# Nanobody substitutions against a Halodesulfurarchaeum polyketide cyclase

Target, polyketide cyclase from Halodesulfurarchaeum: MATVTATRTIAASPDAVRSLIHADVPAFIRASGFDAVTVEGEAYTVSRTIGVATLELTLTRIESEHVLEFEQTEGIFEDMWTCYRVQSAPEGAELVATTEFTLGGVLGPVLDNSLIKTQRTGEFTDQFDYVERELT

Starting nanobody, numbered sequentially along the chain: DVQLVESGGGLVQAGGSLGLSCAASGTLSNFVAMGWYRQAPGKQREMVATSPKGRPPIYADSAKGRFTISRDNAKNTVYLQMNSLKPEDTAVYYCNYIDLISSFFVVDYWGQGTQVTVSS

Predicted starting complex, target first:
């Protein structure tokens, strides 16, 4: 199992950050680099178009004491879990994003944990940029 | 898009050798692996050898000791040296390129395939 965490200080209160994300969870998820996000209950179907092909998978939102938690229902990971937390900071809020994952299946032997960590960090950065743009 | 250009297939007698090559070009994002798969008539496509970025090659049991995969990263080219060929190696051989476009999605690109026929 591998873990990647990214953190950003946002010049807004923890409650403002939480409220923004909850007001439009699909927009927050889409900010990580998806072309579309559709929601049906707890199922978030995310997609990306490459050329003429559209790739889709489903993330399942789970009950959370934090801002937001998801697990992968389908995809390239054996296991994958993502959590977004917000904490108080002297100058506002600290938004923390964590993914835990296990590479498995036919792609497990060929995928590099470091490559996945790099990709997730960039995706978290884009989500943090979205939050900052909307609140400041 | 990624384009794959394969070469090296043909007809060879049992015990013989062939070298395959495949060059990738186009929009190459986050390269994950290049490799070779094969499909004999009436069978499912199967992995023969895979060259992951930054890790040792992976071989199917049927290829170990006889086939060698290598890769030239500067040319984005993967090679398969096939020695001690057997009639059961007869198949269409496909080049595969795996690209990671996000932490959630990979894309497989495939060549058109090259026929390898091993006669008794």
């Amino acid at each position: 199992m591998a873990t990647v965490t990214a953190t950003r200080t946002i010049a807004a209160s923890p409650d403002a950050v939480r409220s923004l994300i909850h007001a439009d969870v699909p927009a927050f998820i889409r900010a990580s680099g998806f072309d579309a996000v559709t929601v049906e209950g707890e199922a978030y179907t995310v997609s990306r178009t490459i050329g003429v092909a559209t790739l889709e998978l489903t993330l399942t939102r789970i009950e959370s004491e934090h801002v937001l938690e998801f697990e992968q229902t389908e995809g390239i990971f054996e296991d994958m879990w993502t959590c977004y937390r917000v904490q108080s900071a002297p100058e506002g809020a600290e938004l923390v994003a964590t993914t835990e994952f296990t590479l498995g299946g036919v792609l497990g032997p060929v995928l590099d944990n470091s490559l996945i960590k790099t990709q997730r960090t960039g995706e978290f950065t884009d989500q943090f940029d979205y939050v900052e743009r909307e609140l400041t | 898009d990624v384009q794959l250009v394969e070469s090296g297939g043909g007809l060879v007698q049992a015990g013989g050798s062939l070298g395959l090559s495949c060059a990738a070009s186009g929009t190459l994002s986050n390269f994950v692996a290049m490799g070779w798969y094969r499909q004999a008539p009436g069978k499912q496509r199967e992995m023969v050898a895979t060259s992951p970025k930054g890790r040792p090659p992976i071989y199917a049991d049927s290829a170990k000791g006889r086939f060698t995969i290598s890769r030239d990263n500067a040319k984005n080219t993967v090679y398969l040296q096939m020695n001690s060929l057997k009639p059961e190696d007869t198949a269409v051989y496909y080049c595969n390129y795996i690209d990671l476009i996000s932490s959630f999605f990979v894309v497989d690109y495939w060549g058109q395939g090259t026929q390898v026929t091993v006669s008794s």

All structures here are models, and every effect on binding is predicted from them rather than measured.

Mutant 1. With Arg55→Phe in CDR2 and Leu100→Asn in CDR3, the modelled interaction gets much weaker, and no reliable binding mode emerges. In the starting design, Arg55 hydrogen-bonds to the backbone of target Pro109 and Leu111, while Leu100 lies against Leu115, Ile116 and Gln119 on a target helix. Phenylalanine cannot donate those bonds and asparagine is a poor partner for aliphatic side chains, so either could be responsible.

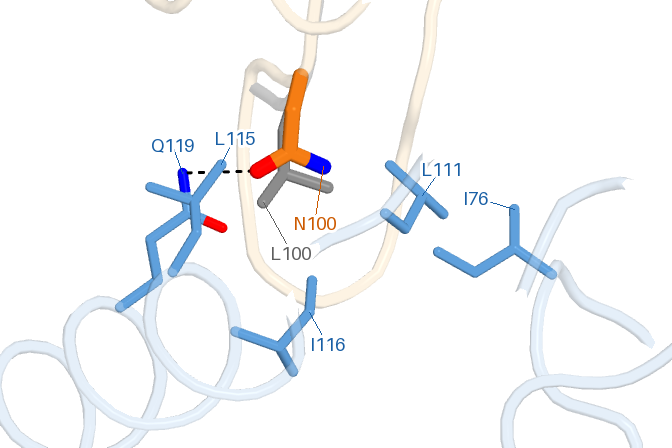
Leu100→Asn near target Leu115, Ile116 and Gln119, with the old side chain gray, the new one orange and target residues blue. Each close-up shows one of several predicted models, with close polar atoms joined by dashes; the text goes by what most predictions agree on, which may be fewer bonds.

Mutant 2. Leu100→Asp, Ile101→Met and Phe104→His, all in CDR3, make the modelled interaction far weaker and leave its geometry uncertain. Ile101 normally rests against target Arg48 and Ile50, and Phe104 sits among target Phe34, Leu57, Leu59, Met80 and Arg120. Aspartate and histidine probably bring too much polarity to these largely hydrophobic surfaces.

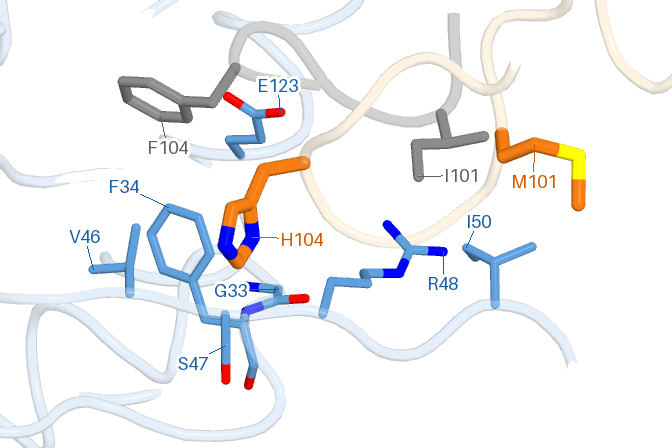
Phe104→His and Ile101→Met laid onto the earlier pose, near target Phe34, Arg48 and Ile50.

Mutant 3. Combining Ile98→Arg, Ser103→Glu and Phe104→Trp in CDR3 weakens the modelled interaction sharply, with no dependable placement. Ile98 only grazes target Leu107 and Val110, but Ser103 hydrogen-bonds to the target's helical Glu123. A glutamate there would face like charge, and tryptophan may be too large for the Phe104 site.

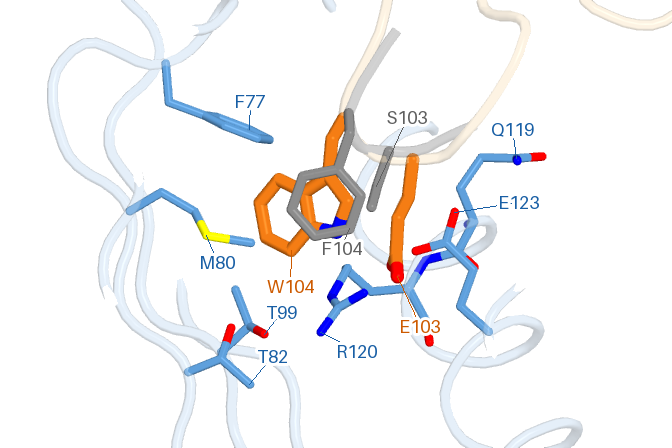
Phe104→Trp and Ser103→Glu laid onto the earlier pose, near target Met80, Arg120 and Glu123.

Mutant 4. The modelled interaction is much weaker with Ile98→Leu and Phe104→Asp, and the nanobody finds no convincing position. The first is a conservative exchange at a marginal contact. The second is the likelier cause, since it would bury a carboxylate where the ring meets target Phe34, Leu57 and Met80.

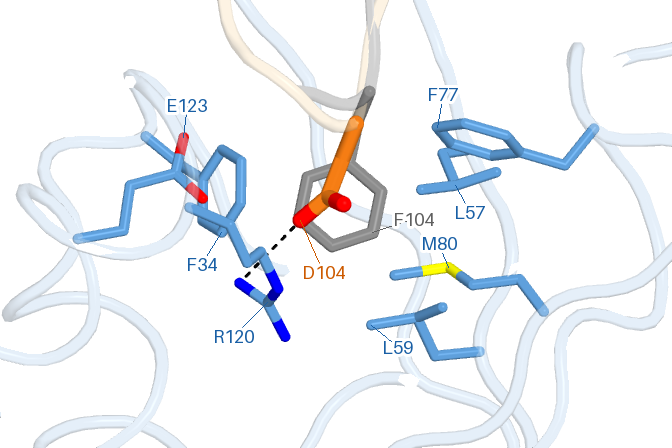
Phe104→Asp near target Phe34, Leu57, Leu59 and Met80.

Mutant 5. Ile101→Leu with Ser103→Tyr gives a far weaker modelled interaction and no trustworthy complex. Ile101 makes a backbone hydrogen bond to target Arg48, which leucine could in principle keep, although its branching differs. Tyrosine retains a hydroxyl but carries it much farther out than serine does, plausibly overshooting target Glu123.

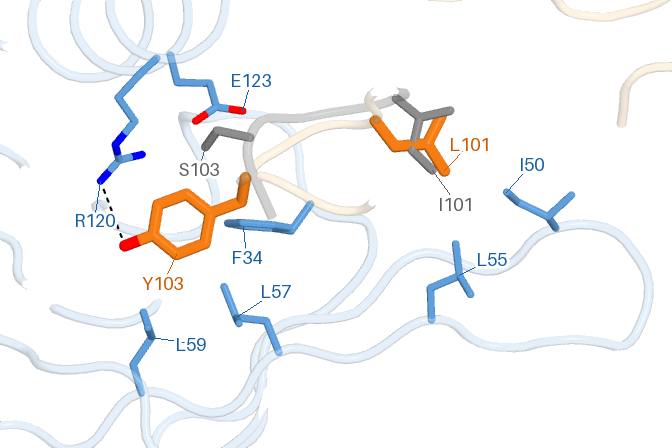
Ser103→Tyr and Ile101→Leu near target Ile50, Arg120 and Glu123.

Mutant 6. With Ser29→Tyr in CDR1 and Val106→Ser in CDR3, the modelled interaction gets stronger. Ser29 has no consistent partner, whereas tyrosine reaches target Ile50 and hydrogen-bonds to Arg48. Ser106 only brushes target Ile76 and Leu107, which valine covers, so the tyrosine is the more plausible source of the gain. Elsewhere, Ile98 settles against target Leu107, Phe104 trades Leu57 for Gln72, and Leu100 loses Ile116. This mutant replaces the starting design as the running best.

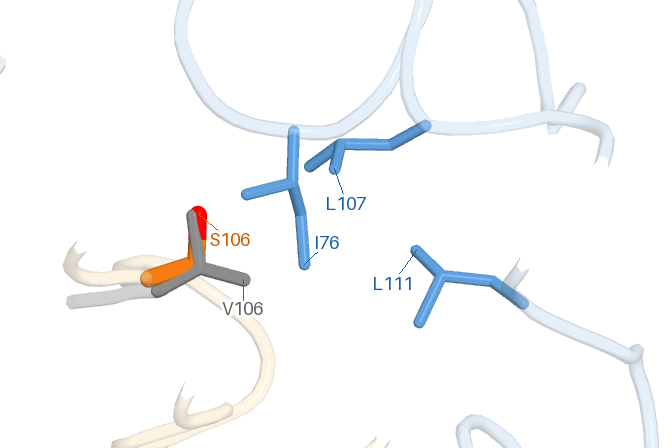
Val106→Ser near target Ile76, Leu107 and Leu111.

Mutant 7. Adding Val32→Ile in CDR1, with Ser102→Thr and Phe105→Leu in CDR3, makes the modelled interaction much weaker and the pose unreliable. Val32 meets target Leu111 and Leu115, and Ser102 is only lightly engaged. Phe105 spreads across target Phe34 and the strand segments Val46 to Arg48 and Leu55 to Leu57. Leucine may not fill that broad site, though the other substitutions could also cause crowding.

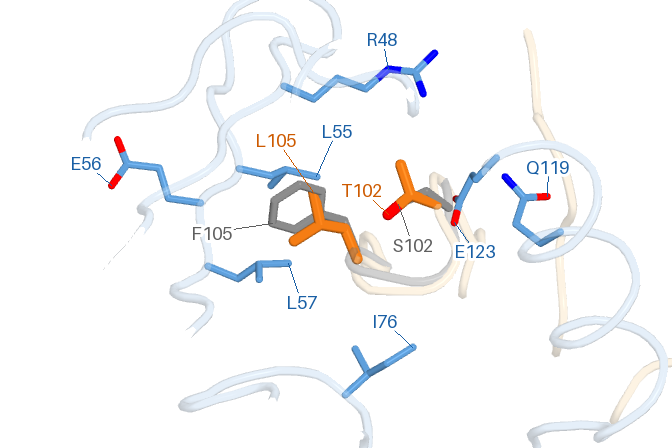
Phe105→Leu and Ser102→Thr near target Arg48, Leu55, Leu57 and Gln119.

Mutant 8. Tyr29→Lys, together with Ile58→Glu beside CDR2's contact with the target, weakens the modelled interaction. Lysine keeps neither the bond to target Arg48 nor the contact with Ile50, and may be repelled by the arginine. Glu58 gives up a light touch on target Pro109. Nearby, Pro52 loses target Val110 and Arg55 loses its bond to the Leu111 backbone, although Phe104 regains Leu57.

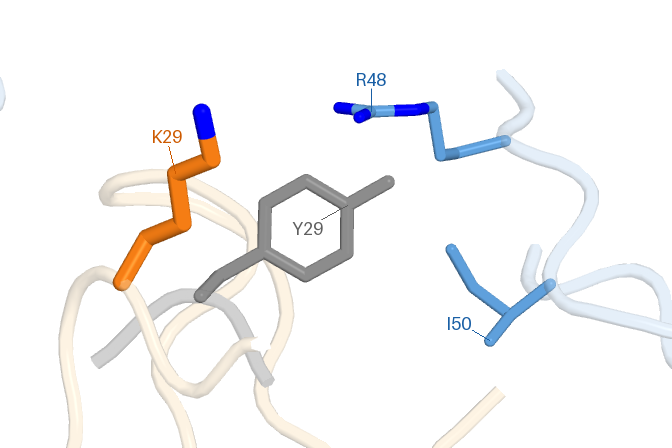
Tyr29→Lys near target Arg48 and Ile50.

Mutant 9. Under Ser103→Asp and Phe105→Leu, the modelled interaction becomes far weaker, with no settled arrangement. In the running best, Ser103 tucks against target Arg120 while bonding to Glu123. Aspartate might suit the arginine but would confront the glutamate, and leucine again removes the ring from the target's strands.

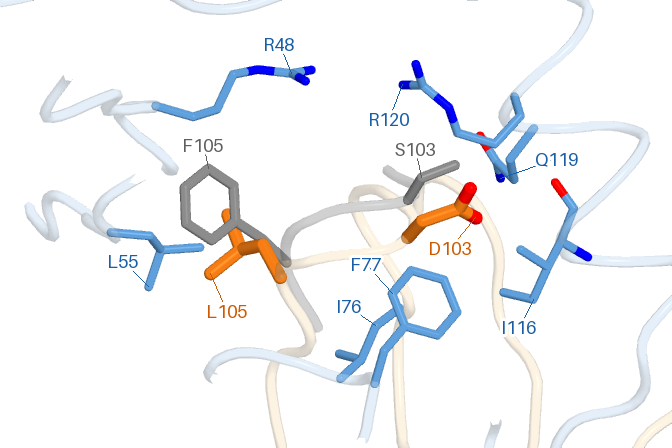
Phe105→Leu and Ser103→Asp laid onto the earlier pose, near target Arg48, Leu55 and Arg120.

Mutant 10. Tyr29→Phe, Ser103→Tyr and Phe105→Leu together leave the modelled interaction much weaker and the docking ambiguous. Phenylalanine lacks the hydroxyl that could bond to target Arg48. The other substitutions have each appeared in much weaker mutants already, so this says little about position 29.

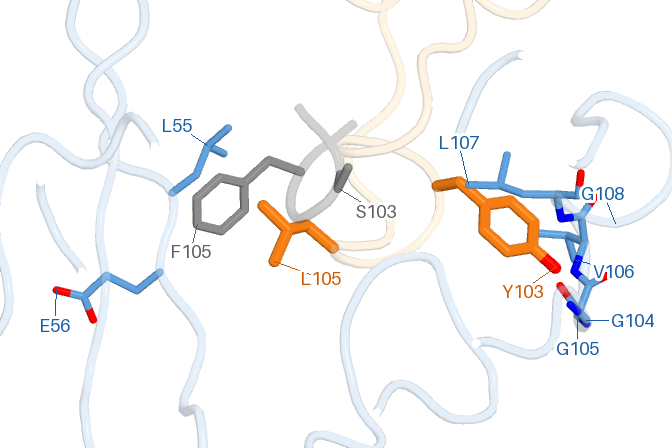
Ser103→Tyr and Phe105→Leu laid onto the earlier pose, near target Leu55, Glu56 and Leu107.

Mutant 11. Ile98→Leu, Ile101→Val and Phe105→Ile weaken the modelled interaction greatly, and no credible pose results. The original residues contact target Leu107, the Arg48 and Ile50 pair, and the strand surface around Leu57, respectively. All the replacements are hydrophobic, which suggests that size and shape matter here as well as greasiness.

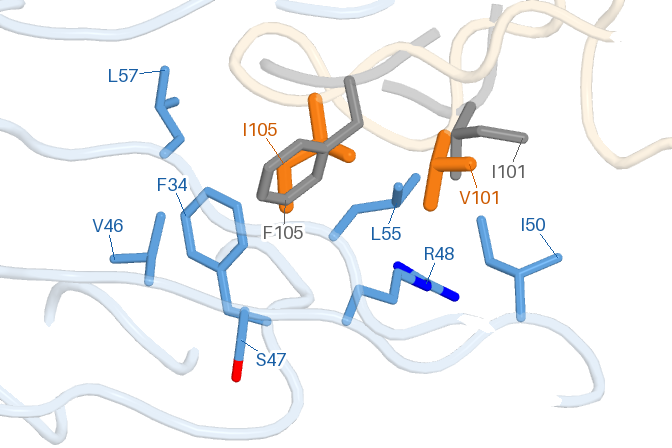
Phe105→Ile and Ile101→Val near target Phe34, Arg48, Ile50 and Leu57.

Mutant 12. Leu28→Phe in CDR1, Gly54→Leu in CDR2 and the reversion Ser106→Val make the modelled interaction stronger. Val106 restores the hydrophobic contact with target Ile76 and Leu107, and Leu54 reaches target Asp112, which glycine does not. Position 28 has no regular partner before or after. Asn30 gains a hydrogen bond to target Gln119, and Arg55 shifts a backbone bond from target Leu111 to Gly108. Val32 exchanges target Leu115 for Val110, which Ala33 largely releases. The credit cannot be divided, and all three substitutions carry into the new running best.

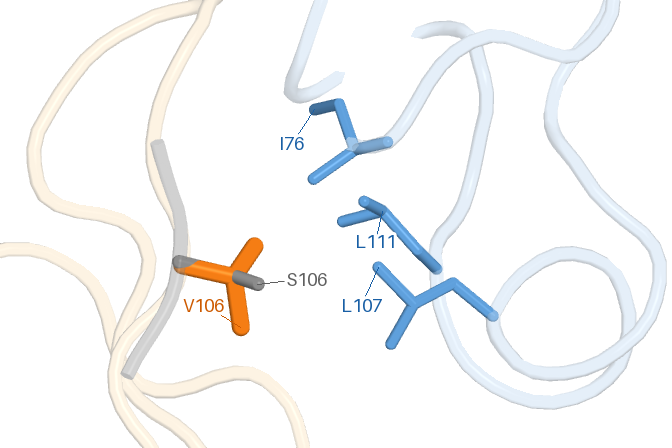
Ser106→Val near target Ile76, Leu107 and Leu111.

Mutant 13. With Tyr29→Phe and the CDR3 substitutions Phe104→Ser and Tyr109→Ala, the modelled interaction gets much weaker. Phe29 keeps the contact with target Ile50, and Ala109 loses only a faint one with the same residue. Ser104, however, merely skims target Leu57, Gln72, Ile76 and Phe77, abandoning Phe34, Met80 and Arg120. The vacated ring site is the most likely explanation.

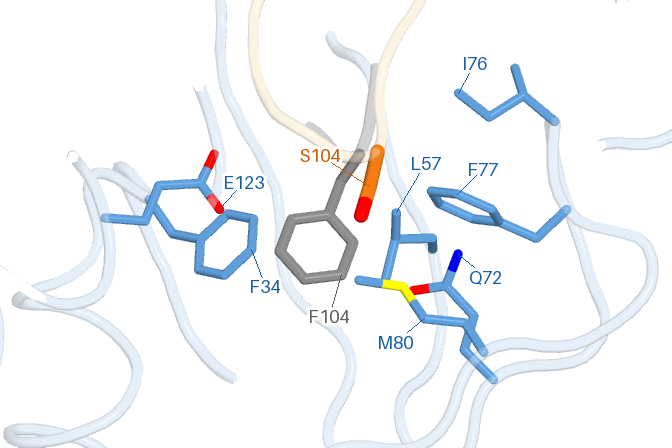
Phe104→Ser near target Phe34, Leu57, Gln72 and Met80.

Mutant 14. The modelled interaction weakens with Tyr29→Ser and Arg55→Gly. Serine no longer reaches target Ile50. In the running best, Arg55 bonds to the backbone of target Gly108 and Pro109, leans on the proline and forms a salt bridge with Asp112, and glycine does none of this. Leu100 also loses target Leu111 and Val107 loses Leu55, while Ala33 picks up Val110 and Phe105 picks up Val46.

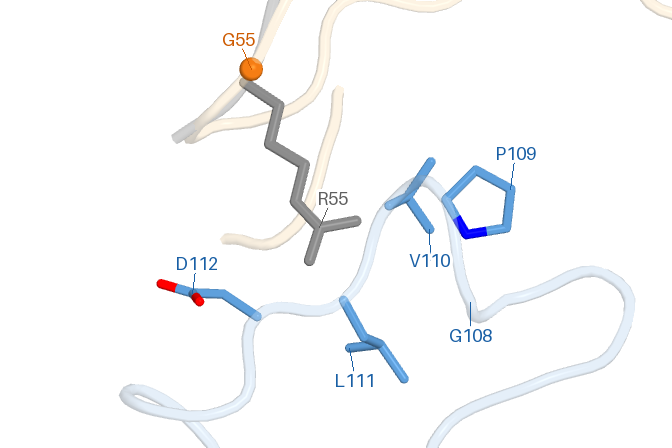
Arg55→Gly near target Gly108, Pro109 and Asp112.

Mutant 15. Ile101→Gln and Ser103→Gln produce a much weaker modelled interaction without a well-defined pose. Gln101 would put an amide where isoleucine meets target Ile50 and Arg48. Gln103 can still hydrogen-bond, but may be too long for the space beside target Arg120 and Glu123.

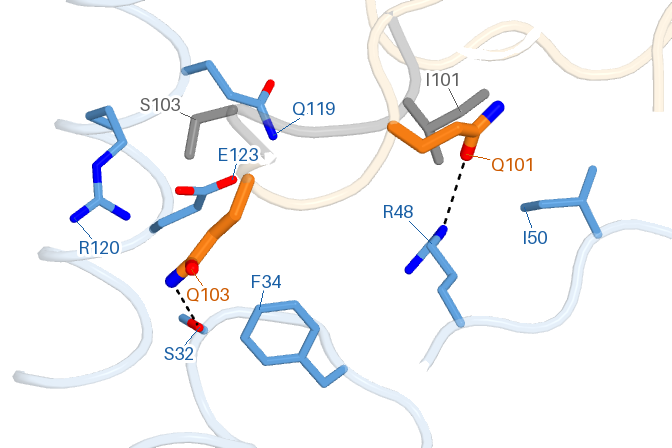
Ser103→Gln and Ile101→Gln near target Arg48, Ile50, Arg120 and Glu123.

Mutant 16. Ala33→Ile in CDR1, with Ser103→Arg and Phe105→Tyr, makes the modelled interaction far weaker and the placement doubtful. Ala33 is only just in reach of target Val110. Arginine could complement target Glu123, but is bulky and would adjoin Arg120, while tyrosine adds a hydroxyl to a closely surrounded ring. Each substitution enlarges a side chain, so crowding is a reasonable guess.

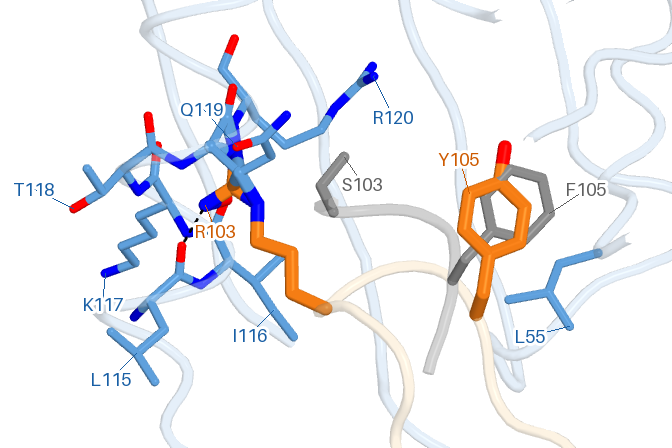
Phe105→Tyr and Ser103→Arg near target Leu55, Ile116 and Arg120.

Mutant 17. Pairing Ser103→Ile with Phe104→Leu weakens the modelled interaction markedly, again with no reliable complex. Isoleucine has no hydroxyl to offer target Glu123. Leucine stays hydrophobic but probably cannot span the site from target Phe34 to Gln72 and Met80 as the ring does.

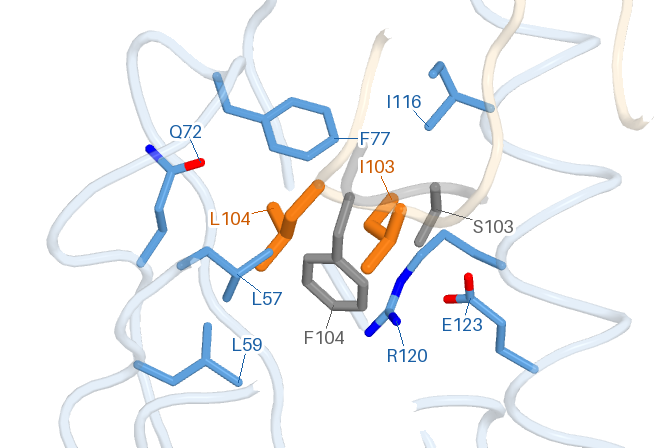
Phe104→Leu and Ser103→Ile near target Leu57, Gln72, Arg120 and Glu123.

Mutant 18. After Pro52→Ile, Leu54→Tyr and Arg55→Ala in CDR2, the modelled interaction is much weaker. Ile52 preserves the contact with target Val110, but Tyr54 leaves Asp112, and Ala55 forfeits the arginine's backbone bonds and salt bridge. Ile58 also loses target Pro109 and Leu100 loses Leu111, though Ala33 gains Val110. CDR2 appears to lose most of its hold on this part of the target.

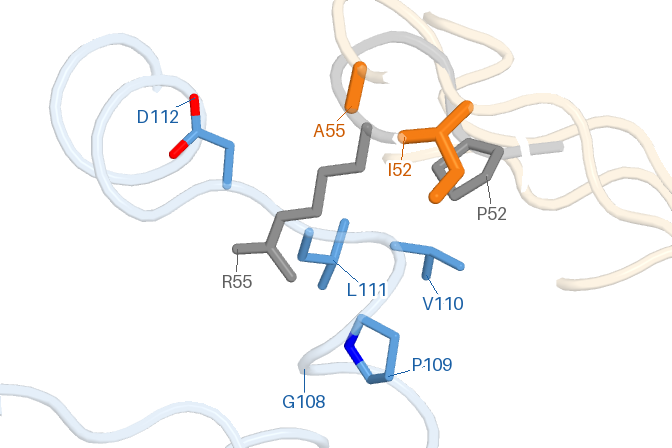
Arg55→Ala and Pro52→Ile near target Pro109, Val110 and Asp112.

The best design overall is mutant 12, which differs from the start by Leu28→Phe, Ser29→Tyr and Gly54→Leu. Its modelled interaction is much stronger than the starting one, although the predicted interface is only moderately certain.

Final nanobody: DVQLVESGGGLVQAGGSLGLSCAASGTFYNFVAMGWYRQAPGKQREMVATSPKLRPPIYADSAKGRFTISRDNAKNTVYLQMNSLKPEDTAVYYCNYIDLISSFFVVDYWGQGTQVTVSS

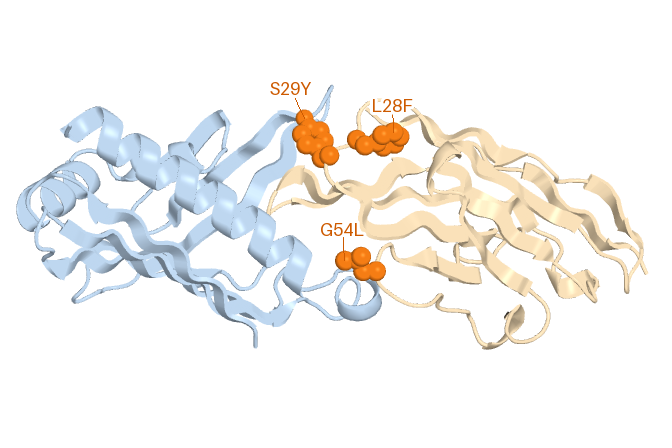
The whole final complex, with the target pale blue, the nanobody pale orange and side chains that differ from the start as orange spheres.

The predictions favor a CDR3 that closely fits the hydrophobic surface between the target's strands and helices. Phe104 and Phe105 appear central, both meeting target Phe34 and Leu57, with the first extending to Met80 and the second to Arg48 and Leu55. Aliphatic residues surround them: Leu100 against target Leu111, Leu115 and Ile116, Ile101 against Arg48 and Ile50, and Val106 against Ile76 and Leu107. Position 103 seems to need a small hydrogen-bonding side chain, serine, for target Glu123.

Outside CDR3, the models favor Arg55 for the target's Gly108 and Pro109 backbone and acidic Asp112, with Leu54 alongside. They also favor an aromatic residue at 29, best supported as tyrosine, against target Ile50.

What to avoid, on these predictions, is polarity at 100, anything larger at 103, loss of Arg55, and replacement of Ile101, Phe104 or Phe105, even with similar residues. Because substitutions always come in groups, these preferences are inferred from recurring patterns, and none is established for a single residue alone.